# Editing a helical minibinder against a cupin barrel

The binder covered a patch of β-strands and neighbouring loops, where aromatic side chains lay among polar ones, on a Cupin 2 conserved barrel domain-containing protein from Chlorophyta. All structures and binding outcomes here were computed from modelled interfaces, not measured.

Target sequence: MGLAQAKVVTMDDKTTMEITLKPGFDWVKEVSPKLPGCPEWCPANHFGYLQSGTMKINYKDGSTETVNAGSSYNIPPGHLPEVIGDVPCVMVEFSQSTAAVVKEMKD

Starting binder, 74 residues in three helices: SSEFERVVADGADTYLSFDSFVKRRGLDTPEVRRNFEEALYASFRRFLRQLGFGDEEIERLFRKLMRVLKRAAQ

In silico complex, binder last:
């Protein structure tokens, strides 16, 4: 992973993942070969917050979405990220379950 | 169903992790929170639509979820 880094970050007992994508990052080149079937499109759902940089998301249907620093994003499966310009994209992605909240929703 | 419970649990985890993040990083502003809640709603709606929920019901469930999570984050 030459142009991508990921690390686990813990804040107040909450675990998140900080991801850095450098300019020129190519998901098909750097990530796809490490996945079963070498998919042409990222199969994961991503929910995060872009701390810095500008990220363009390319979708299978040809549409695109731009994520600017300071924005949260929710990116469905079937996408490819693209770093715009010379500023690395640094983002934090969130994901954990809490059973207590589920119980309160049932009231 | 267990799929519904998973969607709610994932949303709750996302919210609480975000809440801790903005508080620790000094990013806790109305604009940042509004943008986050819009993204969370879009995610919540997408998954519940796949489970057959209608928009009116999804909005009610999301309002309840937000009340519960805002209380839990205090």

Each variant was built on the best design so far, called the parent, and replaced it only if predicted to bind better.

## 1. L27V/N35T

Binder Leu27, in a loop, touched target Tyr49, while Asn35 in helix 2 met target Ser71 and hydrogen-bonded to the Ser72 backbone. With L27V/N35T, the binder was expected to bind less avidly than the parent. No reliable pose emerged, and neither edit could be blamed alone.

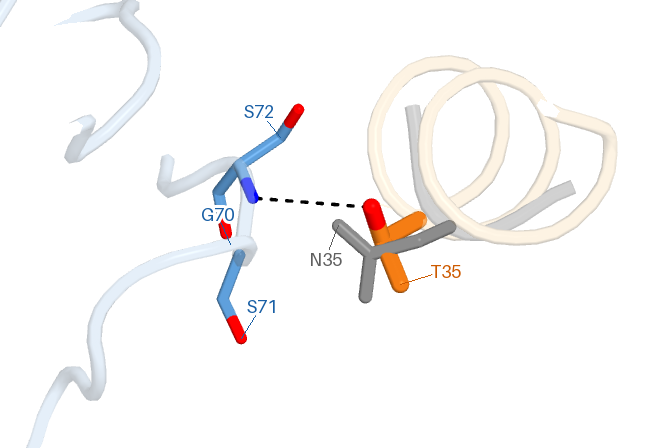
N35T near target Gly70, Ser71 and Ser72, with the old side chain gray, the new one orange and target residues blue. These views use one predicted model apiece and draw its polar contacts as dashes; the text counts only contacts that most of the models share.

## 2. L65Y

Leu65 in binder helix 3 rested against target Met105. Next to the parent, L65Y was predicted to bind worse. Its placement was uncertain; the larger, more polar tyrosine may have fitted poorly.

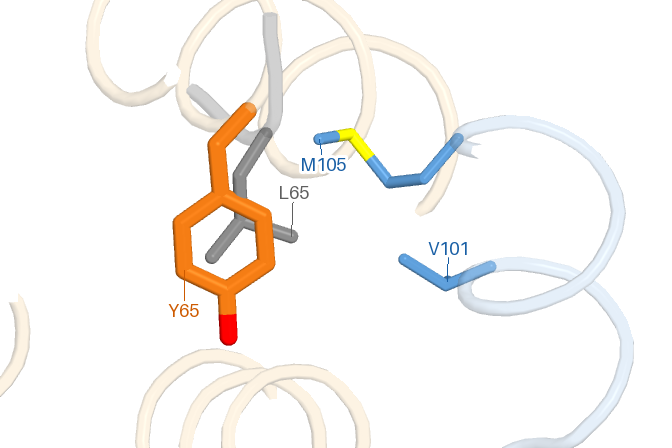
L65Y with target Val101 and Met105.

## 3. L40F

Leu40 in binder helix 2 touched target Phe47. Judged against the parent, the L40F variant's modelled hold was looser. It lacked a dependable pose, perhaps because the ring crowded a space suited to leucine.

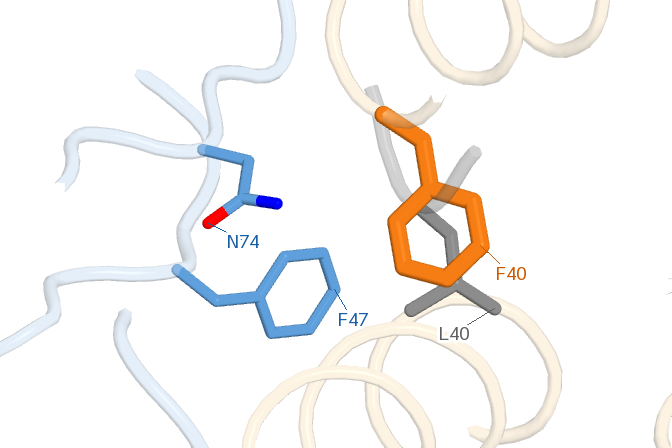
L40F with target Phe47 and Asn74.

## 4. T14I

Thr14 in binder helix 1 lay against target Phe47 and Phe94. The binder with T14I was expected to bind more avidly than the parent, and the edit was carried forward. Isoleucine touched the same rings, which probably favored a wholly nonpolar neighbour over one bearing a hydroxyl.

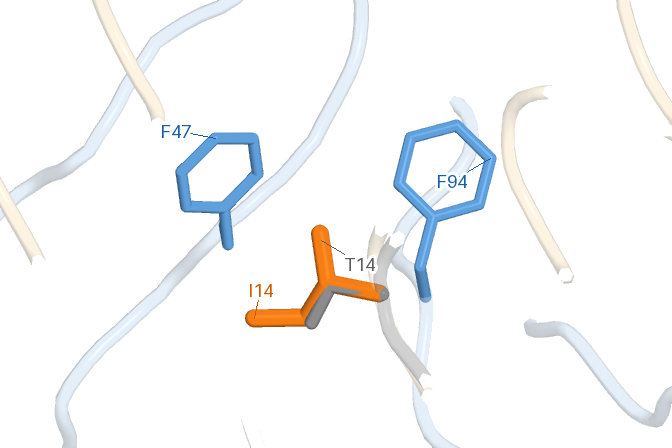
T14I with target Phe47 and Phe94.

## 5. F21N

Phe21 in binder helix 1 nestled among target Met11, Tyr49, Gln51, Val92 and Phe94. F21N was predicted to bind far worse than the parent and could not be placed reliably. A small polar amide presumably could not fill this largely hydrophobic site.

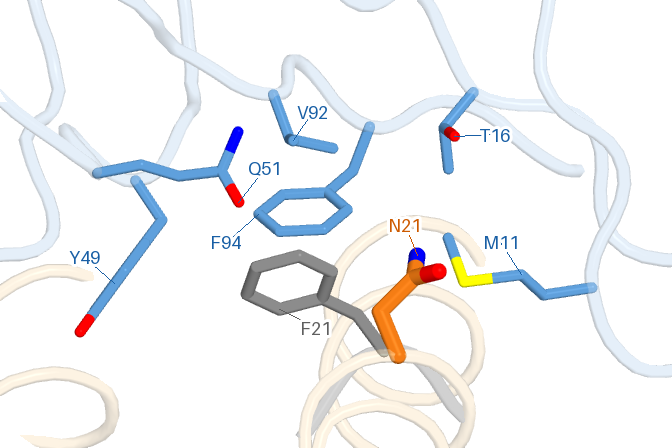
F21N, overlaid on the parent's pose, with target Met11, Tyr49, Gln51, Val92 and Phe94.

## 6. F18V

Phe18 in binder helix 1 leaned on target Phe94. With F18V, the computed hold was far looser than the parent's. No convincing pose emerged; valine, though hydrophobic, probably lacked the ring's reach.

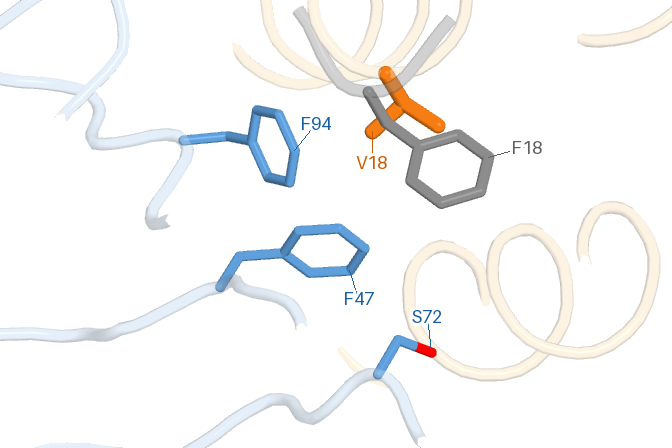
F18V with target Phe47, Ser72 and Phe94.

## 7. F21V

This edit replaced the binder ring lying among target Met11, Tyr49, Gln51, Val92 and Phe94. The variant was expected to bind far less avidly than the parent, and its pose was unresolved. Together with F21N, this suggested that the site needed bulk as well as hydrophobicity.

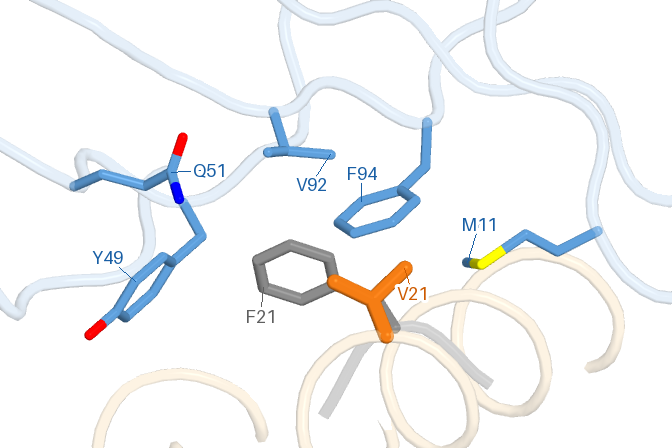
F21V with target Met11, Tyr49, Gln51, Val92 and Phe94.

## 8. D13I/R24Y

In binder helix 1, Asp13 grazed target Gln96, while Arg24 touched target Met11 and formed a salt bridge with Asp12. D13I/R24Y was predicted to bind far worse than the parent. Ile13 met target Ser95, Gln96 and Ser97, and binder Arg71 paired with target Glu104, but Tyr24 made no lasting contact. Losing Arg24's interactions was a plausible cause, though the edits were not separated.

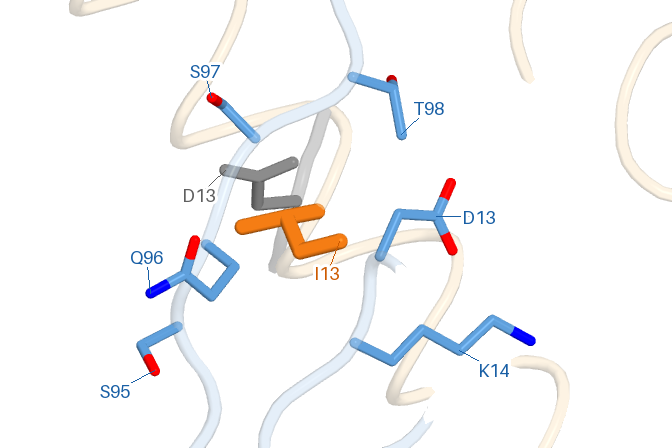
D13I with target Ser95, Gln96 and Ser97.

## 9. F18N

Asparagine replaced binder Phe18, a neighbour of target Phe94. Against the parent, the modelled hold was far looser, with no trustworthy pose. As with valine, the loss of ring-to-ring packing was the likely reason.

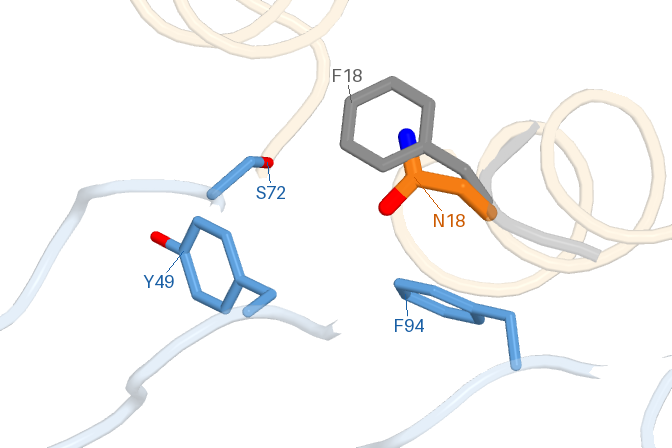
F18N, overlaid on the parent's pose, with target Tyr49, Ser72 and Phe94.

## 10. S17H

Ser17 in binder helix 1 touched target Phe94. With S17H, the binder was expected to bind less avidly than the parent. Histidine reached target Lys14, Thr16 and Phe94, hydrogen-bonding to Thr16 and the Ser95 backbone. However, binder Ile14 lost target Phe94, suggesting that the added bulk disturbed nearby packing.

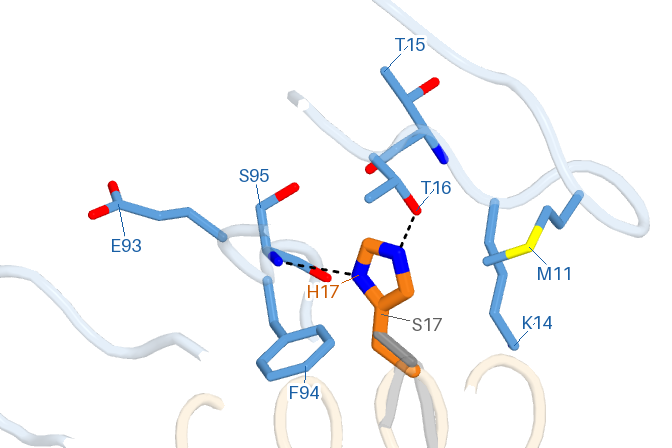
S17H with target Lys14, Thr16, Phe94 and Ser95.

## 11. V8F/F21Y

In binder helix 1, Val8 had no consistent contact, while Phe21 sat among target Met11, Tyr49, Gln51, Val92 and Phe94. Next to the parent, V8F/F21Y was predicted to bind worse. Phe8 found no stable partner. Tyr21 hydrogen-bonded to target Gln51 and kept the ring's other contacts, and binder Ser20 gained a hydrogen bond to target Asp12. Burying the tyrosine hydroxyl may have been costly, but either edit could have been responsible.

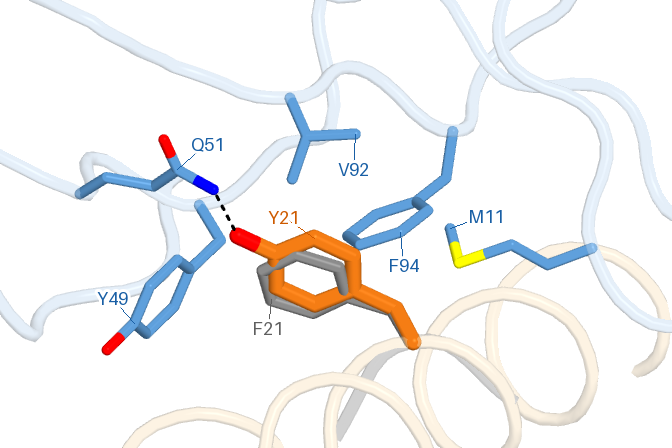
F21Y with target Met11, Tyr49, Gln51, Val92 and Phe94.

## 12. N35D/A39V

In binder helix 2, Asn35 touched target Ser71 and hydrogen-bonded to the Ser72 backbone, while Ala39 met target Phe47 and Ser72. The N35D/A39V variant's computed hold was firmer than the parent's, and both edits were kept. Asp35 retained the hydrogen bond, and Val39 additionally reached target Tyr73 and Asn74. Binder Val68 gained target Val101, while binder Arg46 lost target Pro76. Fuller packing by valine may have helped, although neither edit was tested alone.

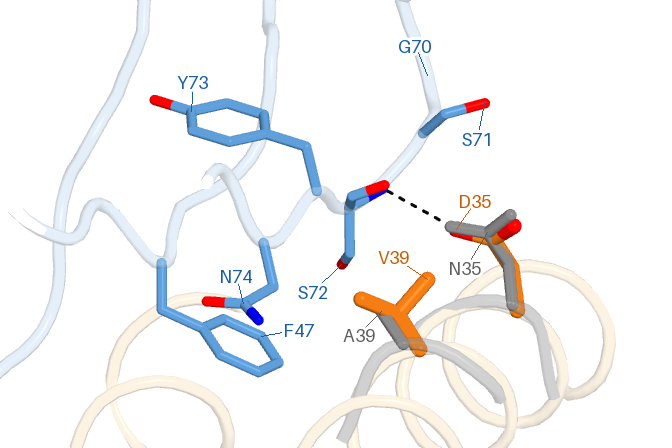
N35D/A39V with target Phe47, Ser71, Ser72, Tyr73 and Asn74.

## 13. S17Y

In this parent, binder Ser17 touched target Phe94 and hydrogen-bonded to the Ser95 backbone. With S17Y, the binder was expected to bind far less avidly. Tyrosine contacted target Lys14, Thr15, Thr16 and Phe94 and bonded to the Thr15 backbone instead, while binder Val68 lost target Val101. Again, a larger residue probably shifted how the binder sat.

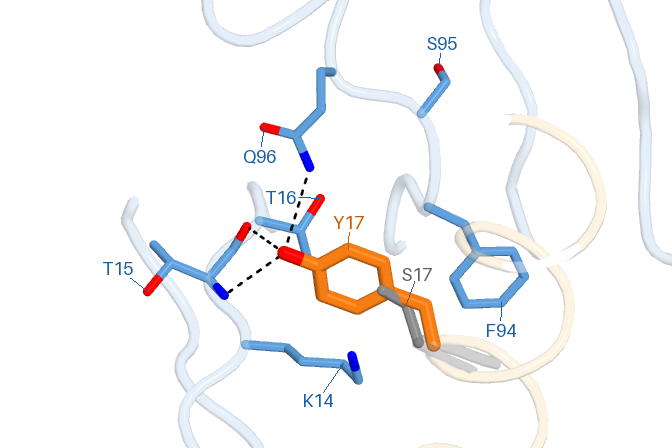
S17Y with target Lys14, Thr15, Thr16, Phe94 and Ser95.

## 14. V39L

Binder Val39 lay against target Phe47, Ser72, Tyr73 and Asn74. V39L was predicted to bind far worse than the parent. Leucine lost Asn74 but kept the rest, so its longer shape may have mattered more than the contacts revealed.

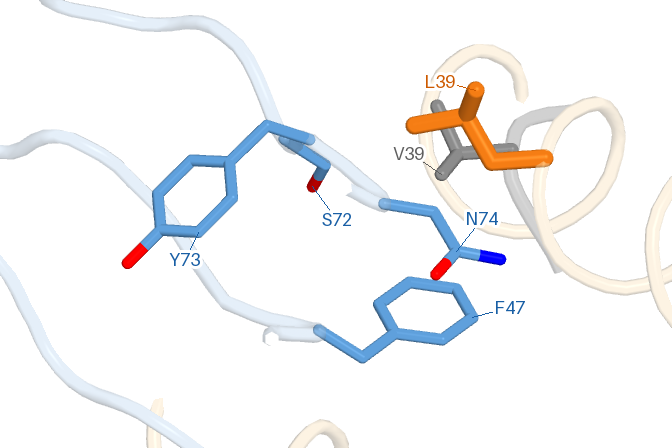
V39L with target Phe47, Ser72, Tyr73 and Asn74.

## 15. K64R

Lys64 in binder helix 3 touched target Met105. Judged against the parent, the K64R variant's modelled hold was firmer, and it became the parent. Arg64 made no persistent contact, binder Glu5 and Val8 lost target Val102, and binder Asp13 lost target Gln96. These contacts did not explain the gain.

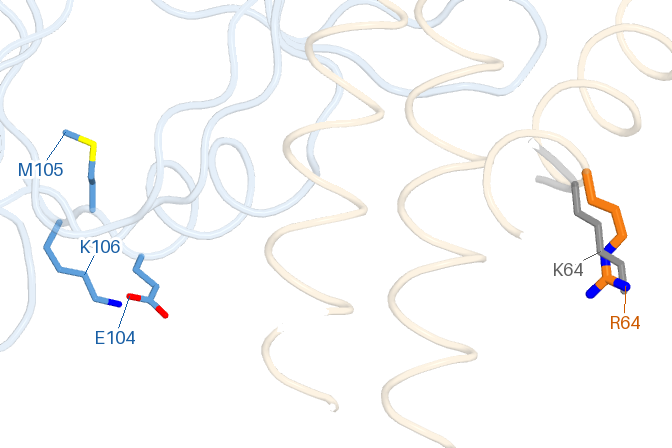
K64R with target Glu104, Met105 and Lys106.

## 16. L27F

Leu27 in the binder's loop rested on target Tyr49. With L27F, the binder was expected to bind far less avidly than the parent. Phenylalanine still touched Tyr49, leaving the drop unexplained by contacts; the ring may have strained the loop.

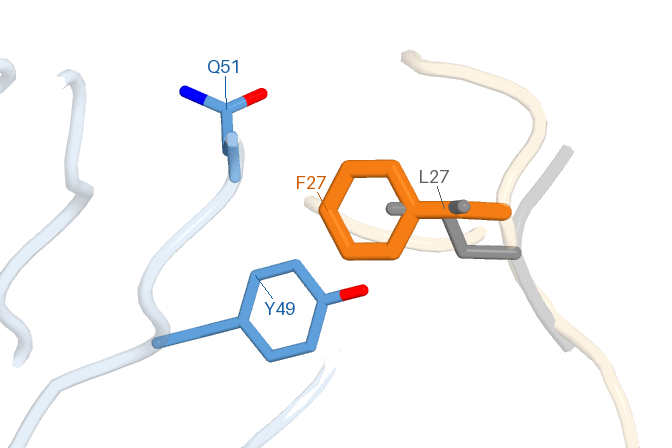
L27F with target Tyr49 and Gln51.

## 17. E5R/S17N

In binder helix 1, Glu5 had no regular target partner and Ser17 touched target Phe94. Next to the parent, E5R/S17N was predicted to bind worse. Arg5 stayed unengaged, while Asn17 met target Lys14, Thr16 and Phe94 and hydrogen-bonded to the Thr15 and Phe94 backbones. Binder Phe21 lost its packing against target Met11, as did binder Ser43 against target Asn74. This fitted crowding at position 17, though E5R could have contributed.

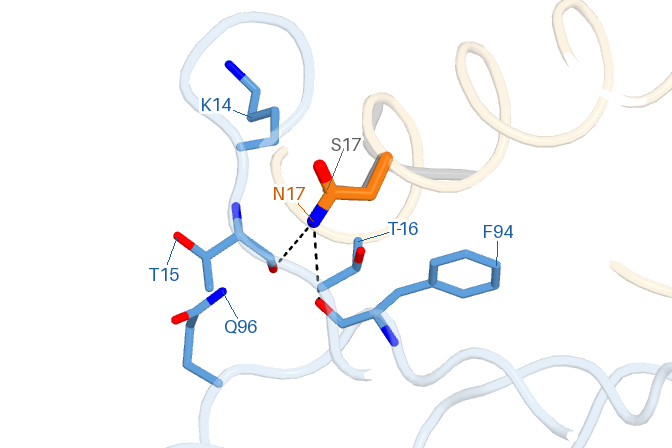
S17N with target Lys14, Thr15, Thr16 and Phe94.

## The resulting design and what the predictions favored

The best design carried T14I/N35D/A39V/K64R and was predicted to bind far better than the start, with a confidently modelled interface.

Final sequence: SSEFERVVADGADIYLSFDSFVKRRGLDTPEVRRDFEEVLYASFRRFLRQLGFGDEEIERLFRRLMRVLKRAAQ

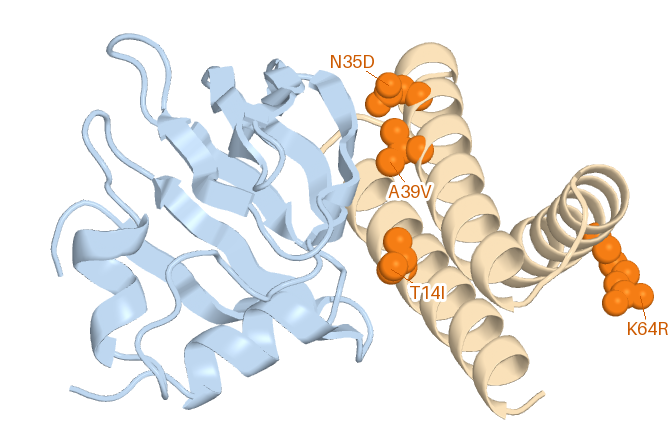
The whole final complex, with the target pale blue, the binder pale orange and side chains that differ from the start as orange spheres.

The predictions favored close-fitting nonpolar cover for target Phe47, Tyr49 and Phe94. On the binder, that meant phenylalanine at 18 and 21, isoleucine at 14, leucine at 27 and 40, and a compact valine at 39. Around this core, binder Arg24 paired with target Asp12, and Asp35, introduced together with Val39, hydrogen-bonded to the target's Ser72 backbone. Arginine was preferred to lysine at binder position 64, for no evident reason.

The predictions argued against shrinking the binder's rings at 18 and 21, putting rings at 27, 40 or 65, lengthening Val39 or enlarging Ser17. Additional contacts alone did not make a design better: the predictions favored side chains whose size and polarity suited their site.